Scientist: The target is a DUF234 domain-containing protein from Actinomycetes: MERGSAEDGRCPTQWRGRAIEPLIRESLLRLLPDDRWPETETVGGWWNRRNNPEIDLIGADREPVAKAIHFVGSIKWLEDRPFDRHDYDTLARSLPAVPGTDHDTALVAVSRSGSAGNLPLAGQWGPEDMVRAWQG

The starting nanobody, numbered sequentially along its chain, is: EVQLVESGGGVVQPGGSLRLSCAASGFTVSNYDMSWVRQAPGKGPEWVSSITGNWNTTLYADSVKGRFTISRDNSKNTLYLQMNSLRPEDTALYYCAKEELKLGGGFDYSSQGTLVTVSS

Co-folded model of the target and the binder:
Amino acid sequence: MERGSAEDGRCPTQWRGRAIEPLIRESLLRLLPDDRWPETETVGGWWNRRNNPEIDLIGADREPVAKAIHFVGSIKWLEDRPFDRHDYDTLARSLPAVPGTDHDTALVAVSRSGSAGNLPLAGQWGPEDMVRAWQG
Amino acid sequence: EVQLVESGGGVVQPGGSLRLSCAASGFTVSNYDMSWVRQAPGKGPEWVSSITGNWNTTLYADSVKGRFTISRDNSKNTLYLQMNSLRPEDTALYYCAKEELKLGGGFDYSSQGTLVTVSS
């Protein structure tokens, strides 16, 4: 398979969370600009010296120090289930620890199996988006 | 220029109390998450407490929960740390820090700190 689809190749090493996250962040970078957040220039991860929480996705205006945060998100790629309400609540509870966020901060998800209905996500990406990011 | 000036440290017996102050200039304290960080002799920096700018919440390290209280006075642009029931292991140089979101993590320290010594 010439595109390296995760479903075709089954990818034990690619399904480890840490191995997958840099690839997903690079994919989102390749998909910029995004009309929902036209000023987003970079996508990165974030953690602090407290080691809690770690955030998989920060969409921001610049690096290394962001002046504006446009979205905060989680990656759920290794599990055979959708991003669900528990995942959403965990992400939302982490926001107060992330400098520059507020109650209106957009929450997003990247998941291999979609998301449960009726979650108030501002956006989501899946396998088709990852394929599109690397088609050049 | 961002400046942070800590004060209120000193020598106190175990079980005692101190109130640290952090006077800020060059920015408005209430617009940012602010933290207290401490560094004991021979050890690395340890996060103590934070107060959020946008969430009206406070956060504490497990080692200080129930004993320390972070607060701020926006009219004086000043952050505080009330430290009660002090223990010898609280001995450290204490700094306040303005939190910025640095992709990949980290703090900036731009101050001298204030020394707290807890000993009998």

Colleague: All the structures and binding effects we discuss are computed predictions, with no measurements behind them.

Scientist: What does Asp33Met do in the binder's CDR1?

Colleague: Asp33 only grazes the target's Pro96, Val98 and Pro99. Predicted affinity increases, so this becomes the parent, the design that further changes build on. Met33 rests against target Ala97 and Pro99, and binder Glu99 gains a salt bridge to target Arg50. Methionine probably suits this nonpolar patch better than a short, charged side chain.

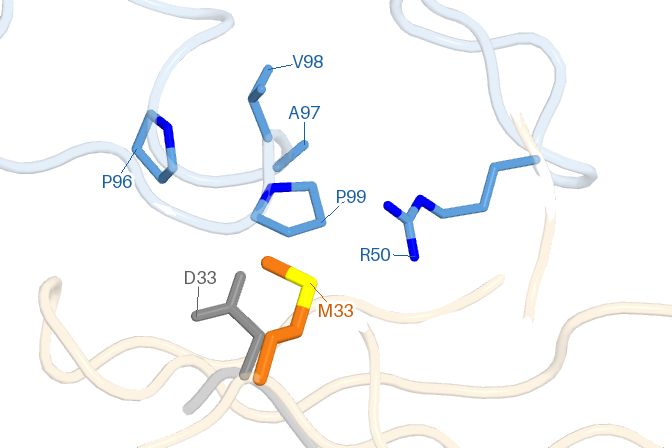
Asp33Met, with the old side chain gray, the new one orange, and target Arg50 and Pro96 to Pro99 blue. Dashes in these pictures mark polar contacts in a single prediction; the description keeps to bonds found in a majority of the models.

Scientist: How about Thr52Ser/Lys102Ile/Gly104Phe?

Colleague: In CDR2, Thr52 brushes target Pro96. In CDR3, Lys102 lies against target Val65, and Gly104 shares a backbone hydrogen bond with target Gly45. The predicted loss is large, and the parent stays. No reliable binding pose emerges, so this round cannot single out a cause.

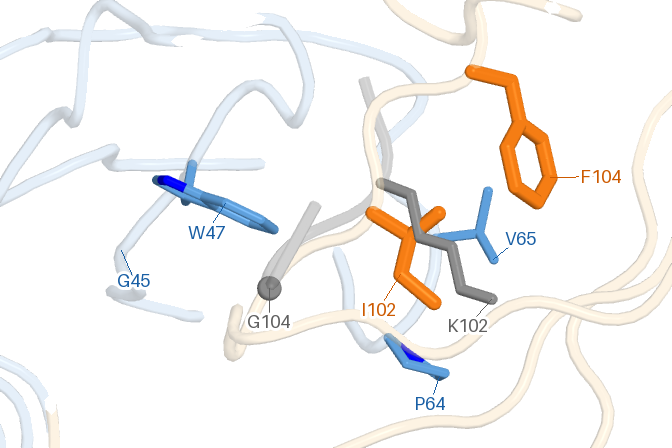
Lys102Ile and Gly104Phe near target Gly45, Trp47, Pro64 and Val65.

Scientist: And Glu99Asp/Leu103Trp/Gly105Phe, all in CDR3?

Colleague: Glu99 pairs with target Arg50 and touches Pro99. Leu103 contacts target Gly44, Ile58 and Glu63, with a backbone hydrogen bond to Pro64, while Gly105 skims target Trp46 and Trp47. The calculation strongly disfavors the combination. Its placement is uncertain, though two added aromatic side chains might crowd the loop.

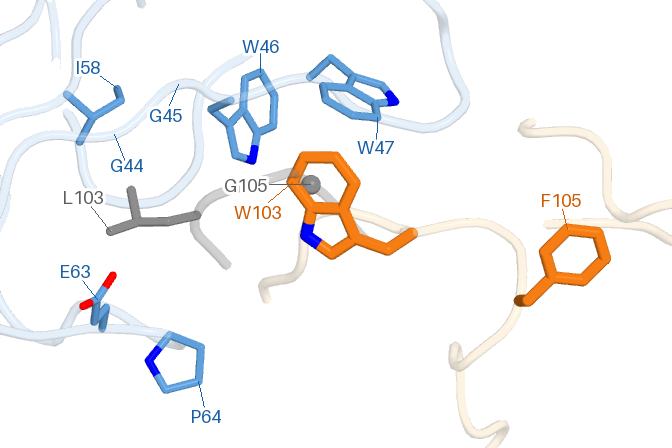
Leu103Trp and Gly105Phe laid onto the parent's pose, near target Gly44 to Trp47, Ile58, Glu63 and Pro64.

Scientist: What happens with Thr58Ser?

Colleague: Thr58, at the end of CDR2, has no lasting contact with the target. Predicted affinity is essentially unchanged, and the parent keeps threonine. Serine makes no steady contact either, so the missing methyl group probably matters little.

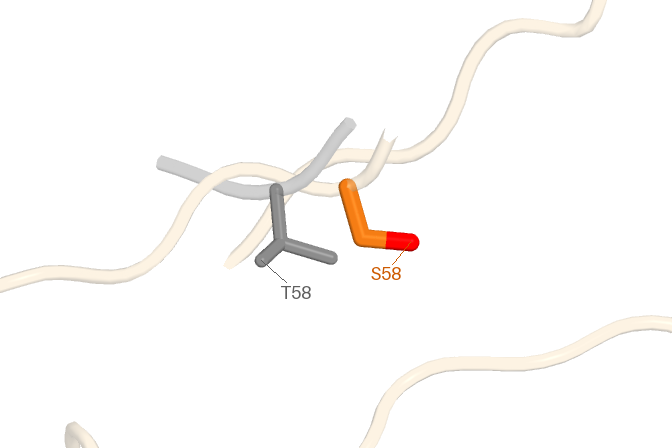
Thr58Ser, with no target residue close enough to draw.

Scientist: What about Trp55Arg in CDR2?

Colleague: Trp55 lies against the target's Leu95, Pro96, Thr101, Asp102 and His103, and hydrogen bonds to both the backbone and side chain of that threonine. The variant is a far poorer predicted binder. It has no dependable pose; arginine presumably cannot replace the broad aromatic surface.

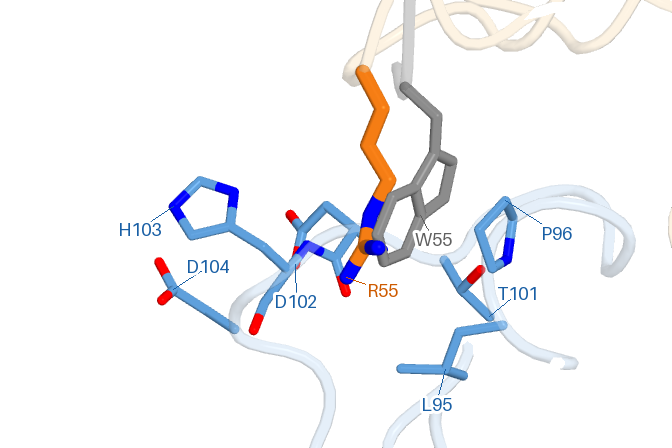
Trp55Arg beside target Leu95, Pro96 and Thr101 to Asp104.

Scientist: And Trp55Ile at the same position?

Colleague: This replaces the same ring, with its packing and its bonds to target Thr101. Predicted affinity decreases sharply, so tryptophan stays. The complex is again unresolved. Hydrophobicity alone seems insufficient, and the site probably needs the indole's size, flat shape or hydrogen bond donor.

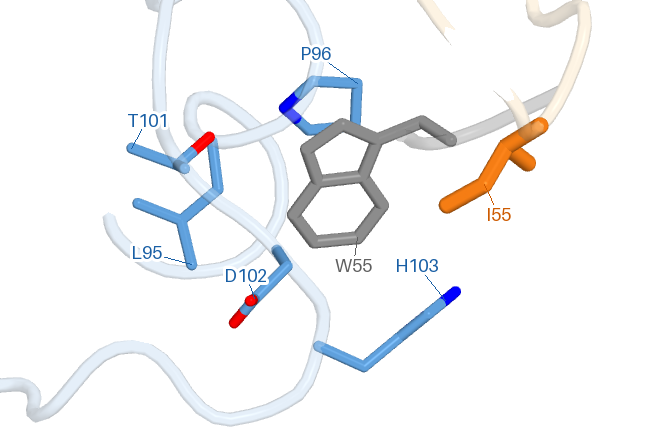
Trp55Ile laid onto the parent's pose, with target Leu95, Pro96 and Thr101 to His103.

Scientist: How does Leu59Glu/Gly104Arg/Tyr109Trp fare?

Colleague: Leu59, just past the CDR2 loop, touches target Ala97. Gly104 has its backbone bond to target Gly45, and Tyr109 lightly meets target Arg49. The round brings a large predicted loss. Without a trustworthy pose, the contacts offer no explanation.

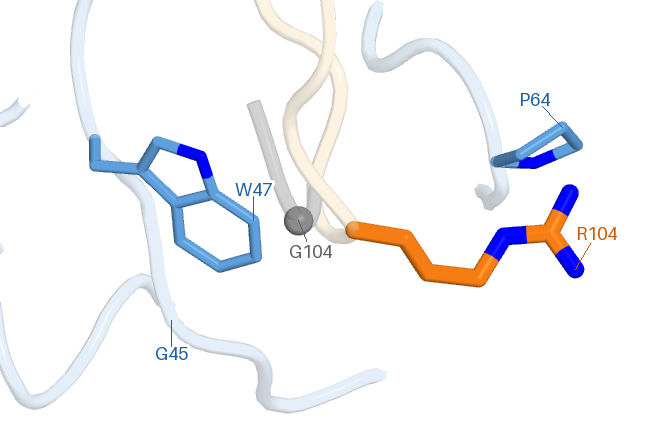
Gly104Arg near target Gly45, Trp47 and Pro64.

Scientist: What does Gly104Phe do alone?

Colleague: Glycine meets target Gly45 through its backbone. The variant is a poorer predicted binder and is set aside. Phe104 keeps that hydrogen bond and adds packing against target Arg25, Gly44 and Gly45, but target Arg50 loses its hydrogen bond from binder Ser50 and its salt bridge with binder Glu99. Making room for the ring may shift the binder, so that new local contacts cost others elsewhere.

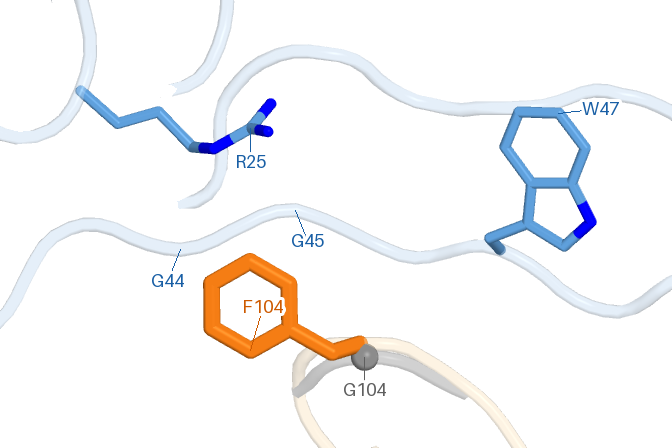
Gly104Phe with target Arg25, Gly44, Gly45 and Trp47.

Scientist: What comes of Thr52Ser/Gly53Ala/Lys102Arg?

Colleague: Thr52 grazes target Pro96, Gly53 has no steady partner, and Lys102 leans on target Val65. Together the changes give a predicted gain, and all three enter the parent. Contacts at those positions stay much the same, but binder Thr57 now meets target Pro96. CDR2 may settle a little differently, though no single change can take the credit.

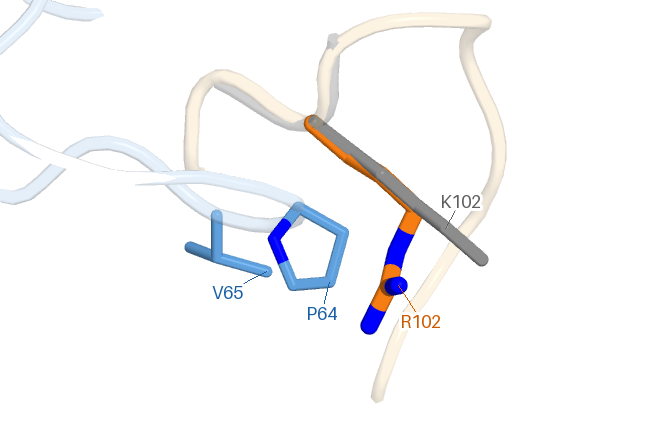
Lys102Arg beside target Pro64 and Val65.

Scientist: Does Leu103Ile make a difference?

Colleague: Leu103 sits against target Gly44, Ile58 and Glu63 and bonds to the backbone of Pro64. The calculation finds the two about equal, so leucine remains. Isoleucine preserves those contacts and adds packing against target Pro64, suggesting that either aliphatic shape fits.

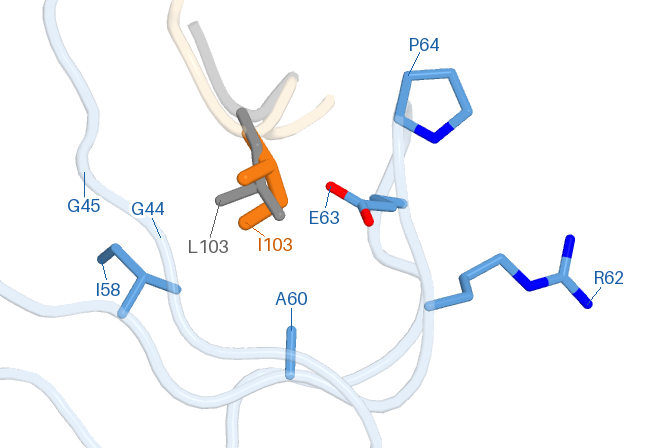
Leu103Ile among target residues including Gly44, Ile58, Glu63 and Pro64.

Scientist: And Arg102Ile?

Colleague: Arg102 rests on target Val65. Predicted affinity decreases steeply, and no convincing pose is found. Since lysine and arginine both serve here, the position may need length, flexibility or positive charge, or may tolerate branching near the backbone poorly. Isoleucine could therefore have contributed to the second round's loss.

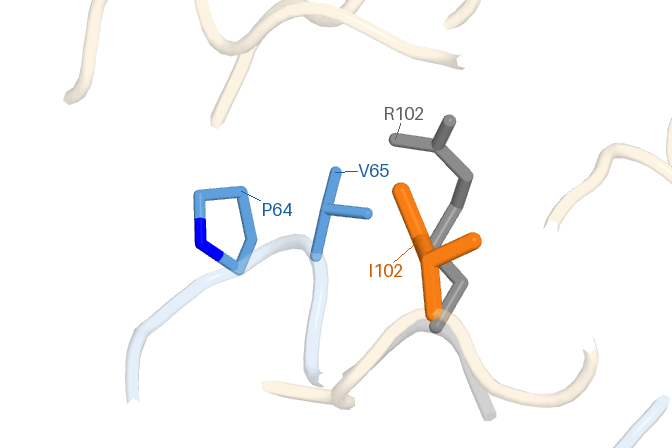
Arg102Ile next to target Pro64 and Val65.

Scientist: What is the effect of Leu59Tyr?

Colleague: Leu59 contacts Ala97 in a target helix. The change is strongly disfavored by the calculation. Yet tyrosine touches target Pro96 and Ala97 and hydrogen bonds to the latter's backbone. These contacts don't explain the result, and they show that a richer-looking interface need not improve the prediction.

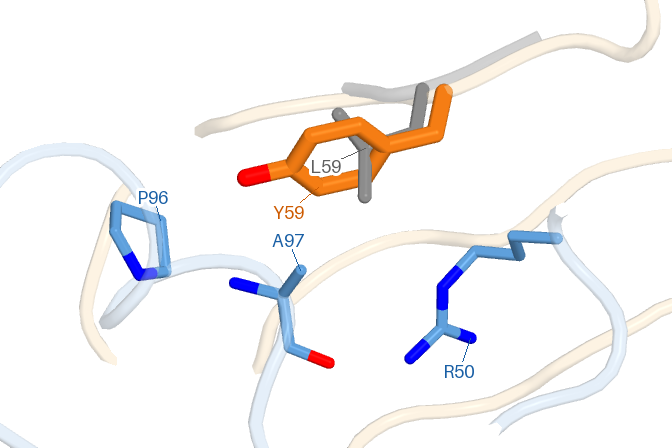
Leu59Tyr with target Arg50, Pro96 and Ala97.

Scientist: How does Met33Thr compare with the parent?

Colleague: Met33 covers target Ala97 and Pro99. Replacing it gives a large predicted loss. Threonine only just reaches target Pro99, and binder Leu103 loses contact with target Gly44. Target Arg49 gains packing from binder Trp47 and a salt bridge from binder Glu99, evidently without compensating. Like aspartate, threonine is probably too short and polar for the patch.

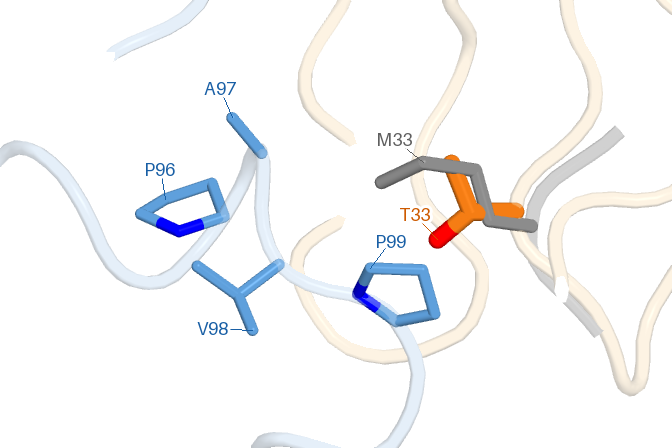
Met33Thr facing target Pro96, Ala97, Val98 and Pro99.

Scientist: What about Met33Asn/Ser52Asn/Arg102Lys?

Colleague: Met33 lies on target Ala97 and Pro99, Ser52 brushes target Pro96, and Arg102 touches target Val65. This is a much poorer predicted binder, with no reliable placement. Losing methionine is a plausible cause, given the other short, polar residues at 33, but the round doesn't isolate it.

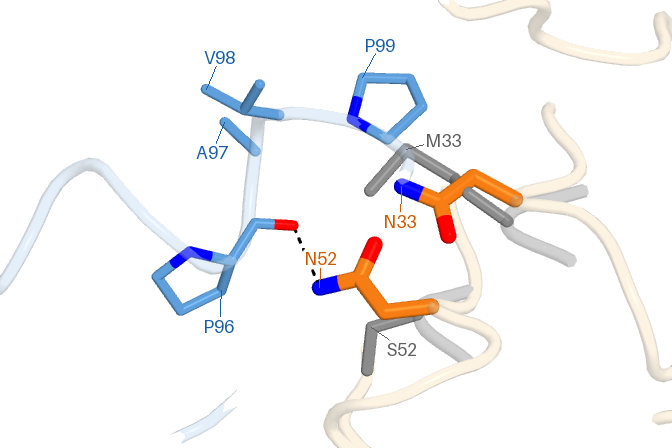
Met33Asn and Ser52Asn near target Pro96 to Pro99.

Scientist: And Glu100Leu/Leu103Arg/Phe107Tyr in CDR3?

Colleague: Glu100 touches target Val65, Leu103 occupies its site by target Gly44, Ile58 and Glu63, and Phe107 has no persistent contact in this parent. Predicted affinity decreases greatly. The pose is uncertain; a charge in leucine's place could be costly, though the other changes may share the blame.

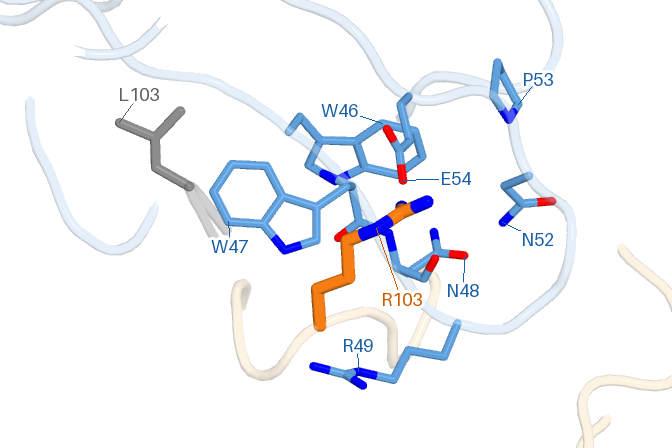
Leu103Arg laid onto the parent's pose, with target Trp46 to Arg49 and Asn52 to Glu54.

Scientist: What does Glu99Asp do alone?

Colleague: Glu99 forms a salt bridge with target Arg50 and contacts target Pro99. The predicted gain is large, and the change is kept. Asp99 still touches that proline but pairs with target Arg49 instead, which also gains a hydrogen bond to the backbone of binder Gly106. The shorter acid may hold Arg49 where both can engage it. In hindsight, the third round's loss more likely came from its aromatic changes, although that parent differed.

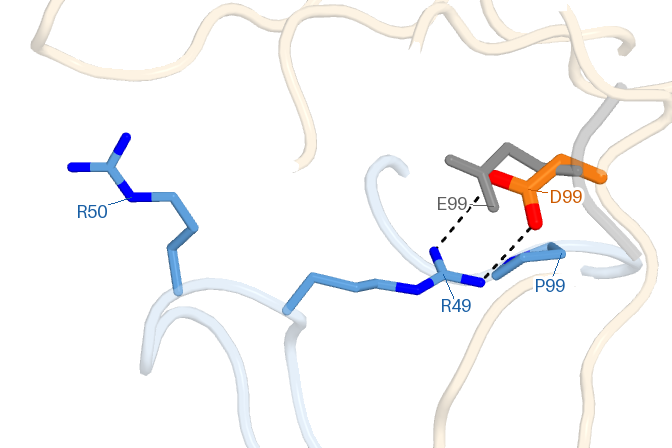
Glu99Asp with target Arg49, Arg50 and Pro99.

Scientist: Which design is best overall?

Colleague: The one carrying Asp33Met/Thr52Ser/Gly53Ala/Glu99Asp/Lys102Arg. It is a far better predicted binder than the start, with a confidently modelled interface.

Its sequence is: EVQLVESGGGVVQPGGSLRLSCAASGFTVSNYMMSWVRQAPGKGPEWVSSISANWNTTLYADSVKGRFTISRDNSKNTLYLQMNSLRPEDTALYYCAKDELRLGGGFDYSSQGTLVTVSS

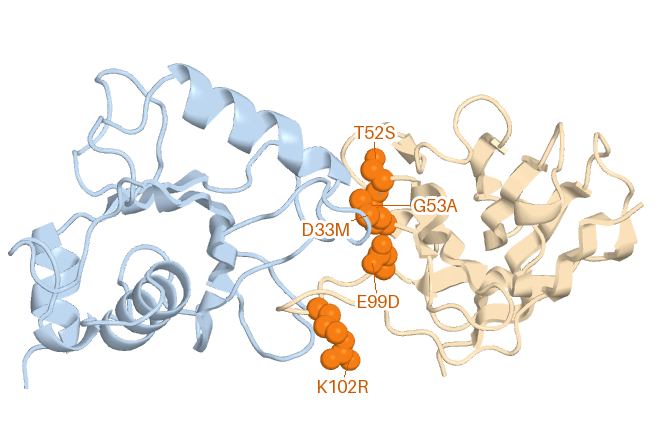
The whole final complex, with the target pale blue, the binder pale orange and side chains that differ from the start as orange spheres.

Scientist: So what does this target want from a binder?

Colleague: The predictions favor tryptophan at binder position 55, against target Leu95, Pro96 and Thr101 to His103. They favor a long nonpolar methionine at 33 over target Ala97 and Pro99, and a short acid at 99 paired with target Arg49. Position 102 does well with arginine or lysine, and 103 with leucine or isoleucine. Binder Leu101, Leu103 and Gly104 make backbone hydrogen bonds to target Ala66, Pro64 and Gly45, respectively. Leu101 also has broad hydrophobic contacts, though no round tests it.

The calculation disfavors arginine or isoleucine at 55, short polar residues at 33, isoleucine at 102, tyrosine at 59 and phenylalanine at 104. Those last two add local contacts yet lower predicted affinity, so leucine and glycine remain the favored choices there.